Researcher: Which surface of VacJ, from Phaeodactylibacter, does this 77-residue minibinder cover?
The target sequence: MDFYKINRTALVVKPKPALIEWANEVFPEQPLDYADMDQHDEADIFLLPDFEDVEDVLSHLKANVEDLLSVLLEGWSLDENDWPETLDWALFERFYDYHVETMVTDTIEED
The starting binder: SEKLREMEEKLKREEELLARVAKEFGNDKPVSEFSLEELKRYYYSYIPGMSEEEAEELAKSFIIKQKRYFMVEKSAQ

Predicted structure:
Amino acid sequence: MDFYKINRTALVVKPKPALIEWANEVFPEQPLDYADMDQHDEADIFLLPDFEDVEDVLSHLKANVEDLLSVLLEGWSLDENDWPETLDWALFERFYDYHVETMVTDTIEED
Amino acid sequence: SEKLREMEEKLKREEELLARVAKEFGNDKPVSEFSLEELKRYYYSYIPGMSEEEAEELAKSFIIKQKRYFMVEKSAQ
Repeated sequence: MDFYKINRTALVVKPKPALIEWANEVFPEQPLDYADMDQHDEADIFLLPDFEDVEDVLSHLKANVEDLLSVLLEGWSLDENDWPETLDWALFERFYDYHVETMVTDTIEED
Repeated sequence: SEKLREMEEKLKREEELLARVAKEFGNDKPVSEFSLEELKRYYYSYIPGMSEEEAEELAKSFIIKQKRYFMVEKSAQ
């Protein structure tokens, strides 16, 4: 097995209770339990450009939050009428916890 | 849509695995009808060294993936 250190920043986002409440409102049959989601790390991971510090990462995310939220919400519903009307940073923080990791190693050459 | 196809492909691979394991236990019903207890049994039996707790975690994760897929599939109609 080979180990390739890559110059990327990994963004890890995890659902908060508000996201699960929204999902259950959109599709009330067989509602999800947040406790089960949290236990099993239903996280999405995004590879961002390499940034020198966290402030640059946050600025990048805020500048692109509508696109970020669109990709995330498509994992729950493809009908944009189901989504909150305003896709902004406040919504992102309401629906998701997140953190960044700067030490990323790939075990496959180029993907 | 491309998102729906990605979710379907990932779920389908896991469903095919579970169906093969379930068949060895004489269970031919659709994977979408498997109970939590059946899913736990099949994960526990298939993966060497897995604890019962780990099998339960995988079974719950599978149910969550199925729910998300059904939501996305319904929203595409």

Modeller: Mainly through its third helix, it covers a hydrophobic patch around target Phe27, Leu32, Met37 and Trp76, bordered by the acidic Asp36 and Glu42. The structures and binding outcomes here are all computed, with nothing measured.

Researcher: What about serine in place of binder Glu57, phenylalanine in place of Arg68 and valine in place of Lys74?

Modeller: Computed binding goes down sharply, and no reliable pose emerges. Arg68 offered a salt bridge to target Glu42 and a hydrogen bond to the Gly75 backbone. Phenylalanine can make neither, though the other substitutions may contribute.

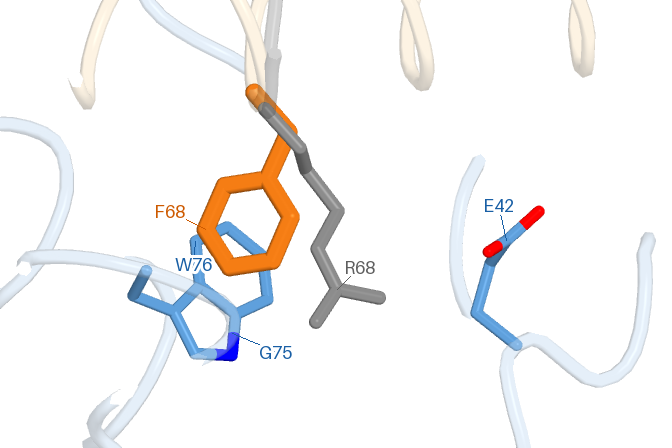
Phenylalanine in place of Arg68, laid onto the earlier pose near target Glu42, Gly75 and Trp76 (old side chain gray, new orange, target blue). Dashes in these pictures mark polar contacts in a single prediction; the text goes by what most predictions agree on, which may be fewer bonds.

Researcher: Arginine in place of Lys3, serine in place of Leu4 and glycine in place of Ser75?

Modeller: This scores below the incumbent, still the starting design, and its placement is uncertain. Ser75 met target Ser77 and the Leu78 backbone; glycine may loosen that helix end.

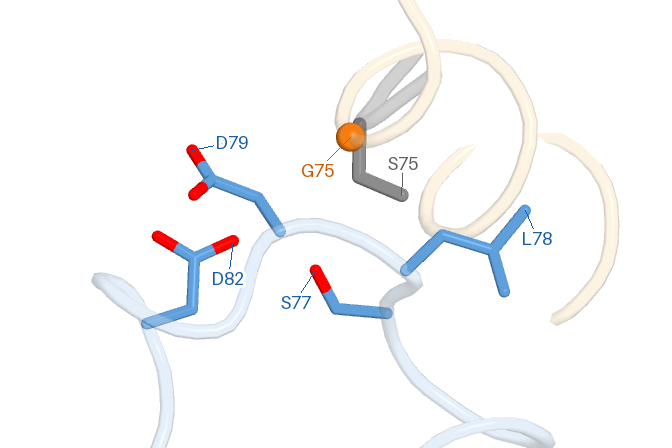
Glycine in place of Ser75, near target Ser77 and Leu78.

Researcher: Glutamate in place of Arg68, with serine in place of Lys74?

Modeller: The predicted effect is negative, without a dependable pose. Glutamate would face target Glu42 with a like charge, and serine may fall short of target Phe27.

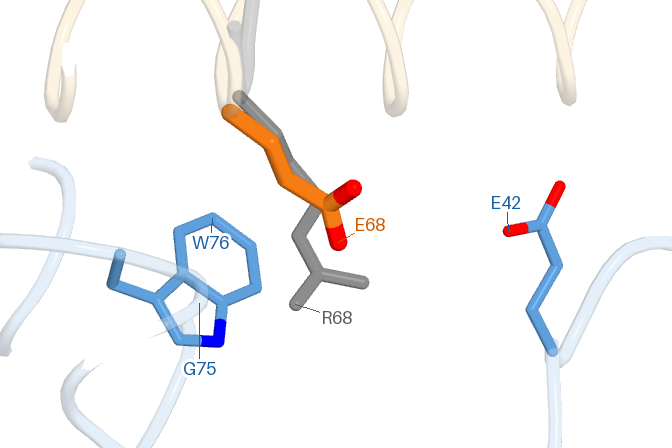
Glutamate in place of Arg68, near target Glu42 and Trp76.

Researcher: Arginine in place of Lys67 and alanine in place of Arg68?

Modeller: The variant is far less likely to bind, by the model, which cannot place it. Lys67 hydrogen-bonded to the target backbone at Phe27, Glu29 and Gln30. Arginine may fit there differently, while alanine cannot reach target Glu42.

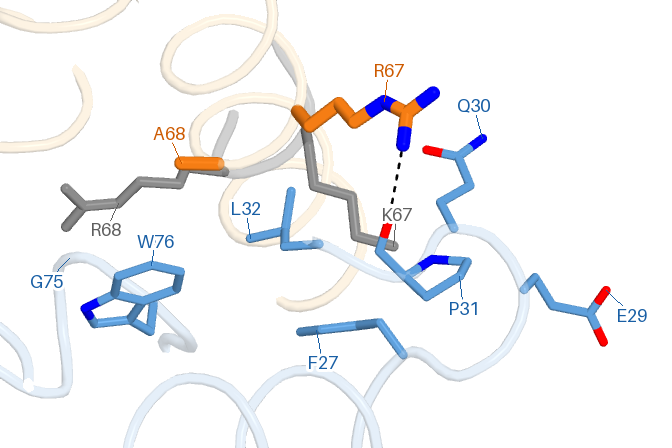
Arginine in place of Lys67 and alanine in place of Arg68, near target Phe27, Gln30 and Trp76.

Researcher: Asparagine in place of Lys60 and valine in place of Met71?

Modeller: Computed binding holds about level. Valine keeps target Phe27 but loses Ala23 and Trp76, and the salt bridges to target Asp36 and Glu42 disappear. New contacts with target His40 and Asp41 may compensate.

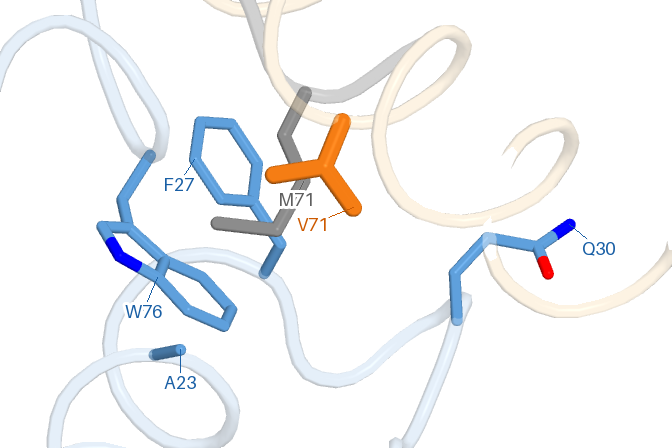
Valine in place of Met71, near target Ala23, Phe27 and Trp76.

Researcher: Valine in place of Ile64, lysine in place of Arg68 and proline in place of Val72?

Modeller: These are expected to hurt badly, and the pose becomes unreliable. Proline could disrupt the helix where Val72 rested against target Trp76 and Leu78, so lysine cannot be judged separately.

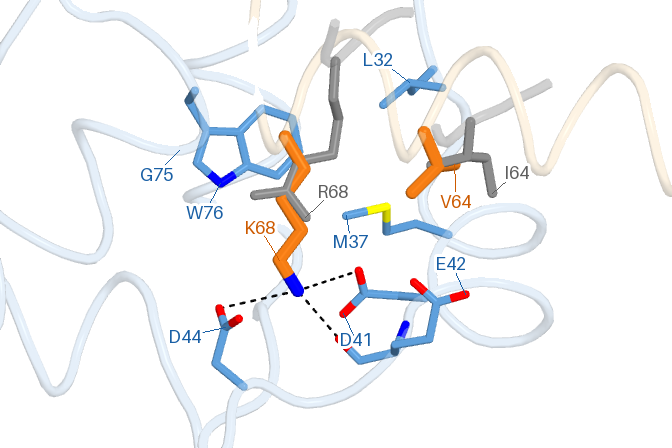
Lysine in place of Arg68 and valine in place of Ile64, near target Met37, Glu42 and Trp76.

Researcher: Arginine in place of both Ile64 and Ser75?

Modeller: That scores far below the incumbent, with no settled pose. Ile64 lay against target Asp36, Met37 and Glu42. Despite those acids, a bulky charged group may fit poorly there, or beside target Leu78 at position 75.

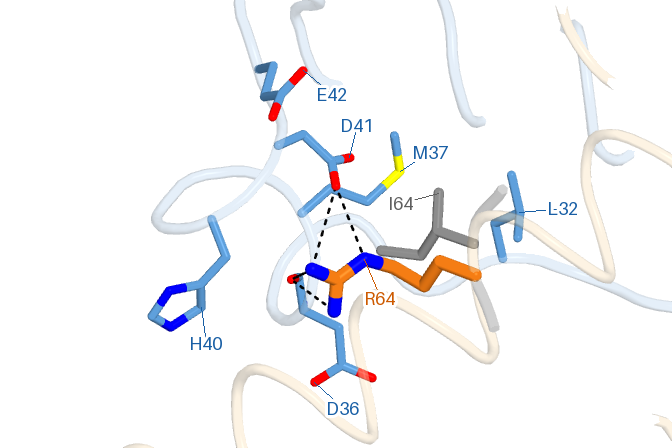
Arginine in place of Ile64, near target Asp36, Met37 and Glu42.

Researcher: Leucine in place of Ile64, arginine in place of Gln66 and isoleucine in place of Phe70?

Modeller: The predicted effect is positive, making this the incumbent. Leu64 trades target Asp36 for Trp76, Ile70 settles against target Phe27, which Phe70 only grazed, and Arg66 brushes target Gln30. Closer hydrophobic packing is a plausible cause, though no substitution is isolated.

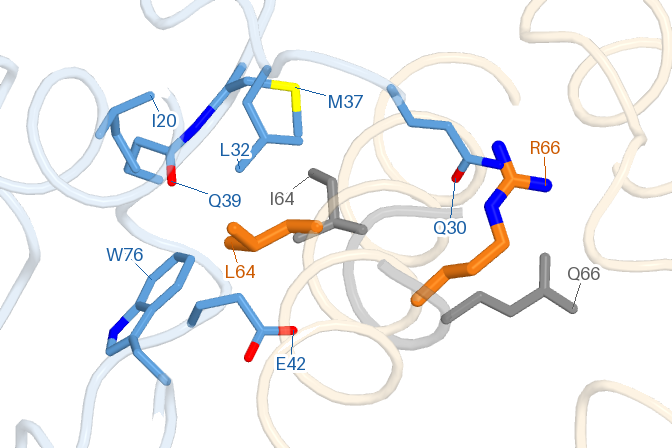
Leucine in place of Ile64 and arginine in place of Gln66, near target Gln30, Met37 and Trp76.

Researcher: Phenylalanine in place of Lys67 and leucine in place of Ile70?

Modeller: Computed binding goes up, and both carry forward. The lysine's backbone hydrogen bonds give way to a ring lying against target Ala23, Phe27, Gln30, Leu32 and Trp76. Covering these largely nonpolar groups probably outweighs the loss. Leu70 keeps target Phe27, and binder Lys74 gains a salt bridge to target Glu29.

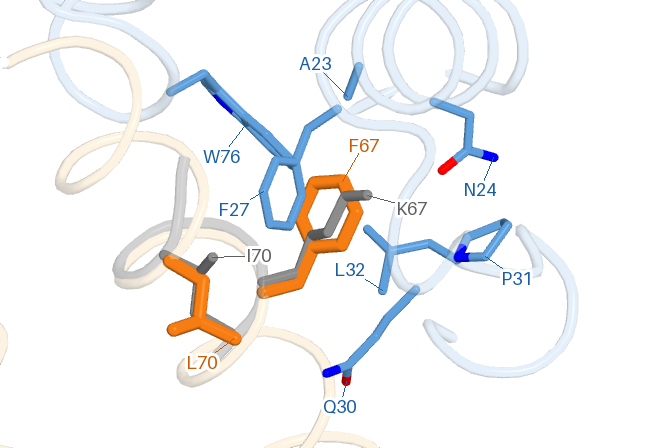
Phenylalanine in place of Lys67 and leucine in place of Ile70, near target Phe27, Leu32 and Trp76.

Researcher: Arginine in place of Lys3 and asparagine in place of Lys60?

Modeller: The variant scores level with the incumbent, which stays. Arg3 leans more firmly on target Glu74, and Asn60 touches target Asp36 as lysine did, suggesting that position 60 needs no positive charge.

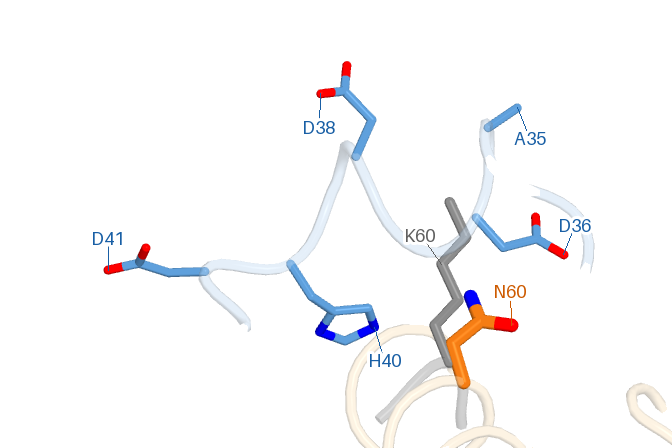
Asparagine in place of Lys60, near target Asp36.

Researcher: Leucine in place of Lys3 and tyrosine in place of Glu73?

Modeller: The predicted effect is neutral, so neither is kept. Leucine, like lysine, only skims target Glu74 and Gly75, and position 73 makes no lasting contact either way.

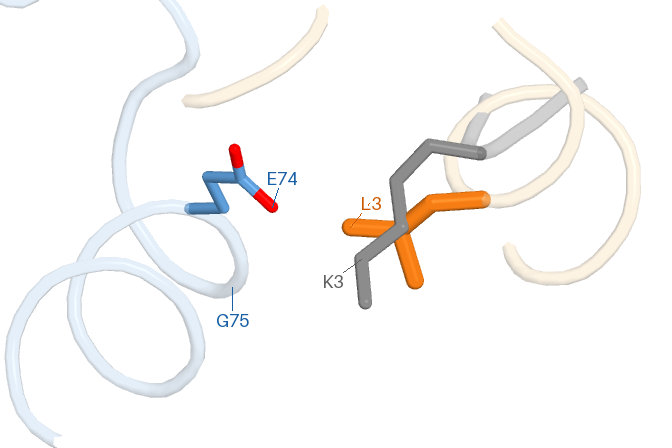
Leucine in place of Lys3, near target Glu74 and Gly75.

Researcher: Isoleucine in place of Leu64, lysine in place of Phe67 and phenylalanine in place of Leu70?

Modeller: This return to the starting residues is less likely to bind, by the model. Lys67 regains backbone hydrogen bonds, but positions 64 and 67 both lose target Trp76. Arg66 remains, so it apparently cannot sustain the gains alone.

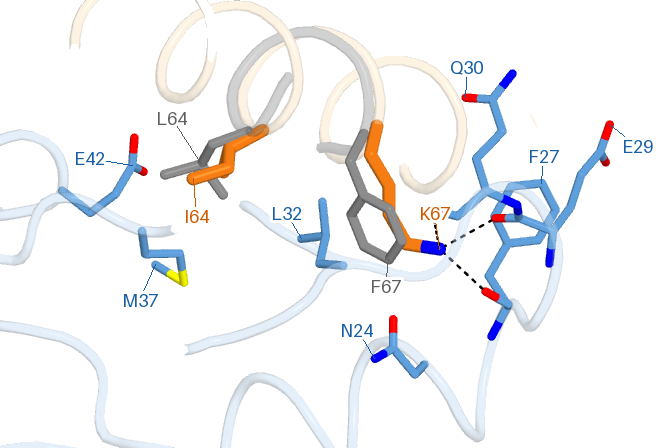
Lysine in place of Phe67 and isoleucine in place of Leu64, near target Phe27, Leu32 and Met37.

Researcher: Aspartate in place of Glu14 and alanine in place of Leu39, in the binder's first and second helices?

Modeller: The pair scores above the incumbent and replaces it. Neither position steadily touches the target, before or after. Binder Lys3 picks up target Leu78, but the contacts do not really explain the gain.

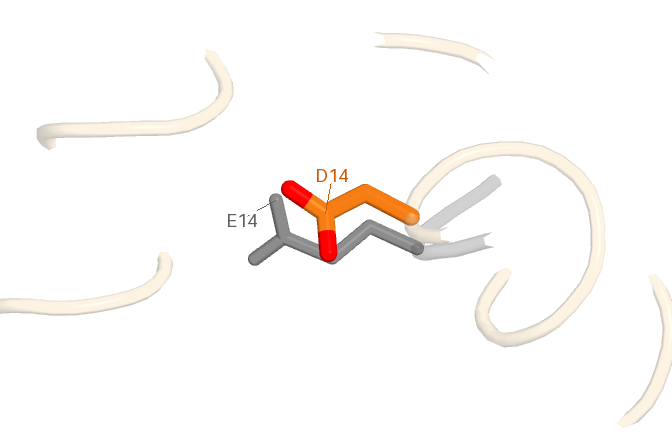
Aspartate in place of Glu14, with no target residue close enough to draw.

Researcher: Leucine in place of Phe67 and phenylalanine in place of Val72?

Modeller: Computed binding goes down steeply. Leu67 loses target Ala23 and Gln30. Phe72 adds contact with target Gly75 and the Trp76 backbone, yet binder Arg68 loses its hydrogen bond to Gly75. Leucine may underfill its site while the new ring crowds its neighbors.

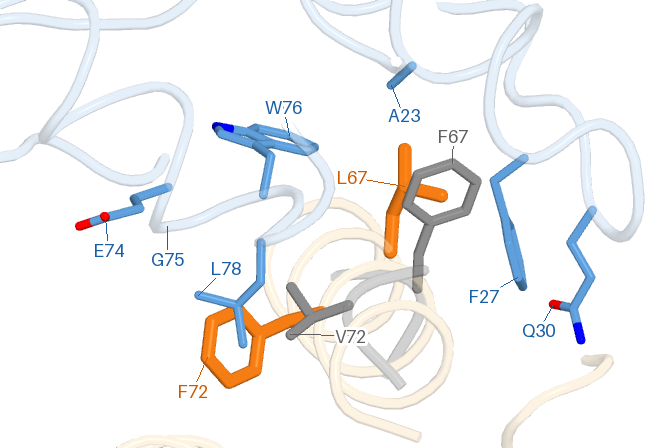
Leucine in place of Phe67 and phenylalanine in place of Val72, near target Phe27, Gly75 and Trp76.

Researcher: Tyrosine in place of Glu57, lysine in place of Phe67 and arginine in place of Met71?

Modeller: Together they are expected to hurt. Lys67 retains only target Leu32, while Arg71 hydrogen-bonds to the target backbone but loses Trp22 and Val26. Tyr57 reaches target His40, which seemingly cannot offset placing charges on a hydrophobic patch.

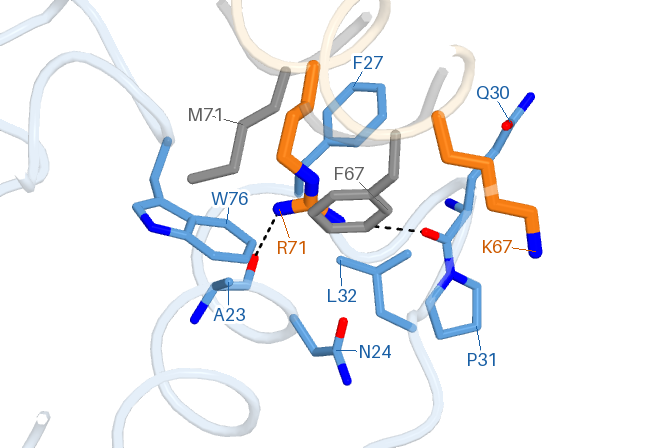
Arginine in place of Met71 and lysine in place of Phe67, near target Ala23, Phe27 and Leu32.

Researcher: Isoleucine in place of Lys60 and glutamate in place of Ile63?

Modeller: The predicted effect is negative. Ile60 swaps target Met37 for His40. Glu63 meets target Leu32, which Ile63 hardly reached, but sits close to target Asp36, where repulsion is a likely cost.

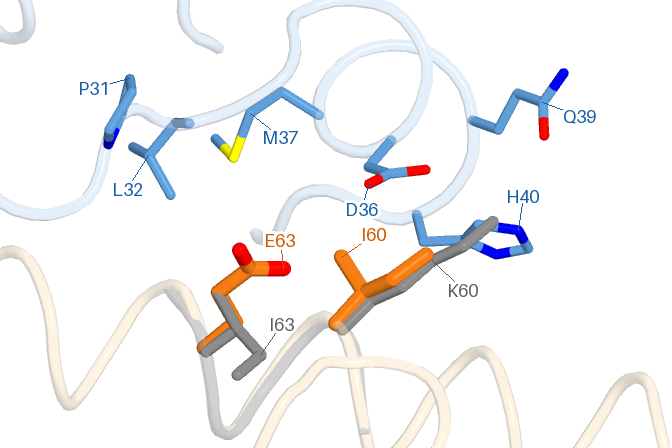
Isoleucine in place of Lys60 and glutamate in place of Ile63, near target Leu32, Asp36 and His40.

Researcher: Tryptophan in place of Met7, alanine in place of Phe67 and phenylalanine in place of Arg68?

Modeller: By the model, this is much less likely to bind, and no trustworthy pose remains. Alanine removes the ring spanning target Phe27 and Trp76, while Phe68 cannot replace the side-chain hydrogen bond to target Gly75. Tryptophan's role at the edge is unclear.

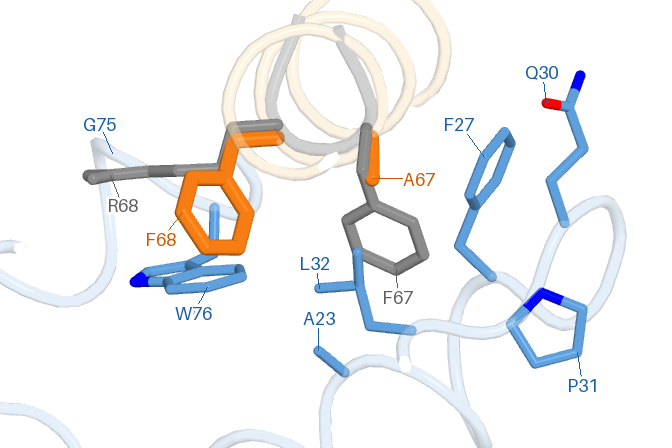
Phenylalanine in place of Arg68 and alanine in place of Phe67, laid onto the earlier pose near target Phe27, Gly75 and Trp76.

Researcher: Valine in place of Leu64 and arginine in place of Met71?

Modeller: It scores far below the incumbent. The shorter Val64 keeps only target Met37, and Arg71 gives up target Trp22, Ala23, Val26 and Trp76. Its new hydrogen bond to the target's Gln30 backbone seems poor compensation.

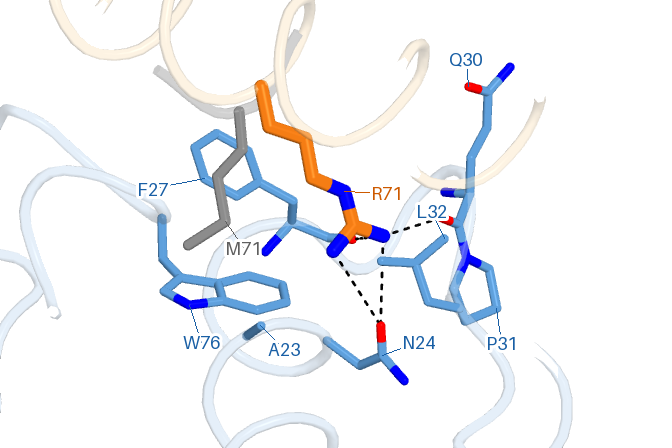
Arginine in place of Met71, near target Phe27, Gln30 and Leu32.

Researcher: Asparagine in place of Phe67 and serine in place of Met71?

Modeller: Computed binding goes down. Asn67 touches target Gln30 and hydrogen-bonds to the Pro31 backbone, while Ser71 keeps only target Phe27. Both lose target Trp76, probably leaving the patch poorly covered.

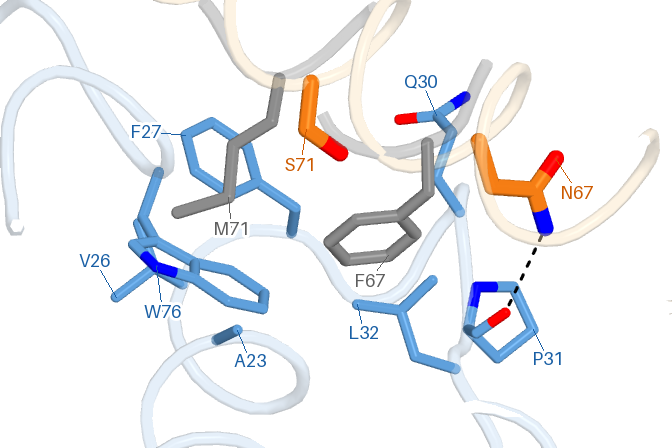
Asparagine in place of Phe67 and serine in place of Met71, near target Phe27, Pro31 and Trp76.

Researcher: Which design comes out best overall?

Modeller: The one carrying Asp14, Ala39, Leu64, Arg66, Phe67 and Leu70. Its predicted binding is far above the start, with a confidently modelled interface.
Its sequence: SEKLREMEEKLKRDEELLARVAKEFGNDKPVSEFSLEEAKRYYYSYIPGMSEEEAEELAKSFILKRFRYLMVEKSAQ

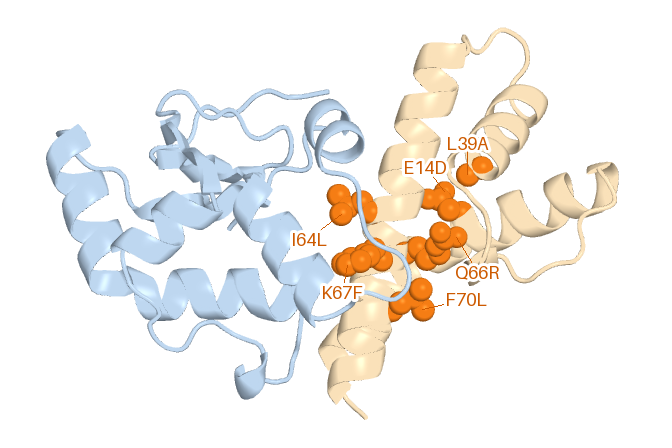
The final complex, with the target pale blue, the binder pale orange and side chains that differ from the start as orange spheres.

Researcher: What does this target want from a binder?

Modeller: The predictions favor a helix that covers target Phe27, Leu32, Met37 and Trp76 with hydrophobic side chains: leucine at binder position 64, an aromatic ring at 67 and methionine at 71, flanked by Leu70 and Val72. Around them, binder Arg68 and Ser75 hydrogen-bond to the target backbone, Arg66 meets target Gln30, and Lys74 pairs with target Glu29. Binder positions 3 and 73 look tolerant, and 60 accepts asparagine.

Substitutions always came in groups, so individual preferences are inferences. With that caveat, the predictions argue against replacing Arg68, shrinking or charging positions 64 and 67, putting arginine at 71 or proline or a bulky ring at 72, and placing an acid beside target Asp36.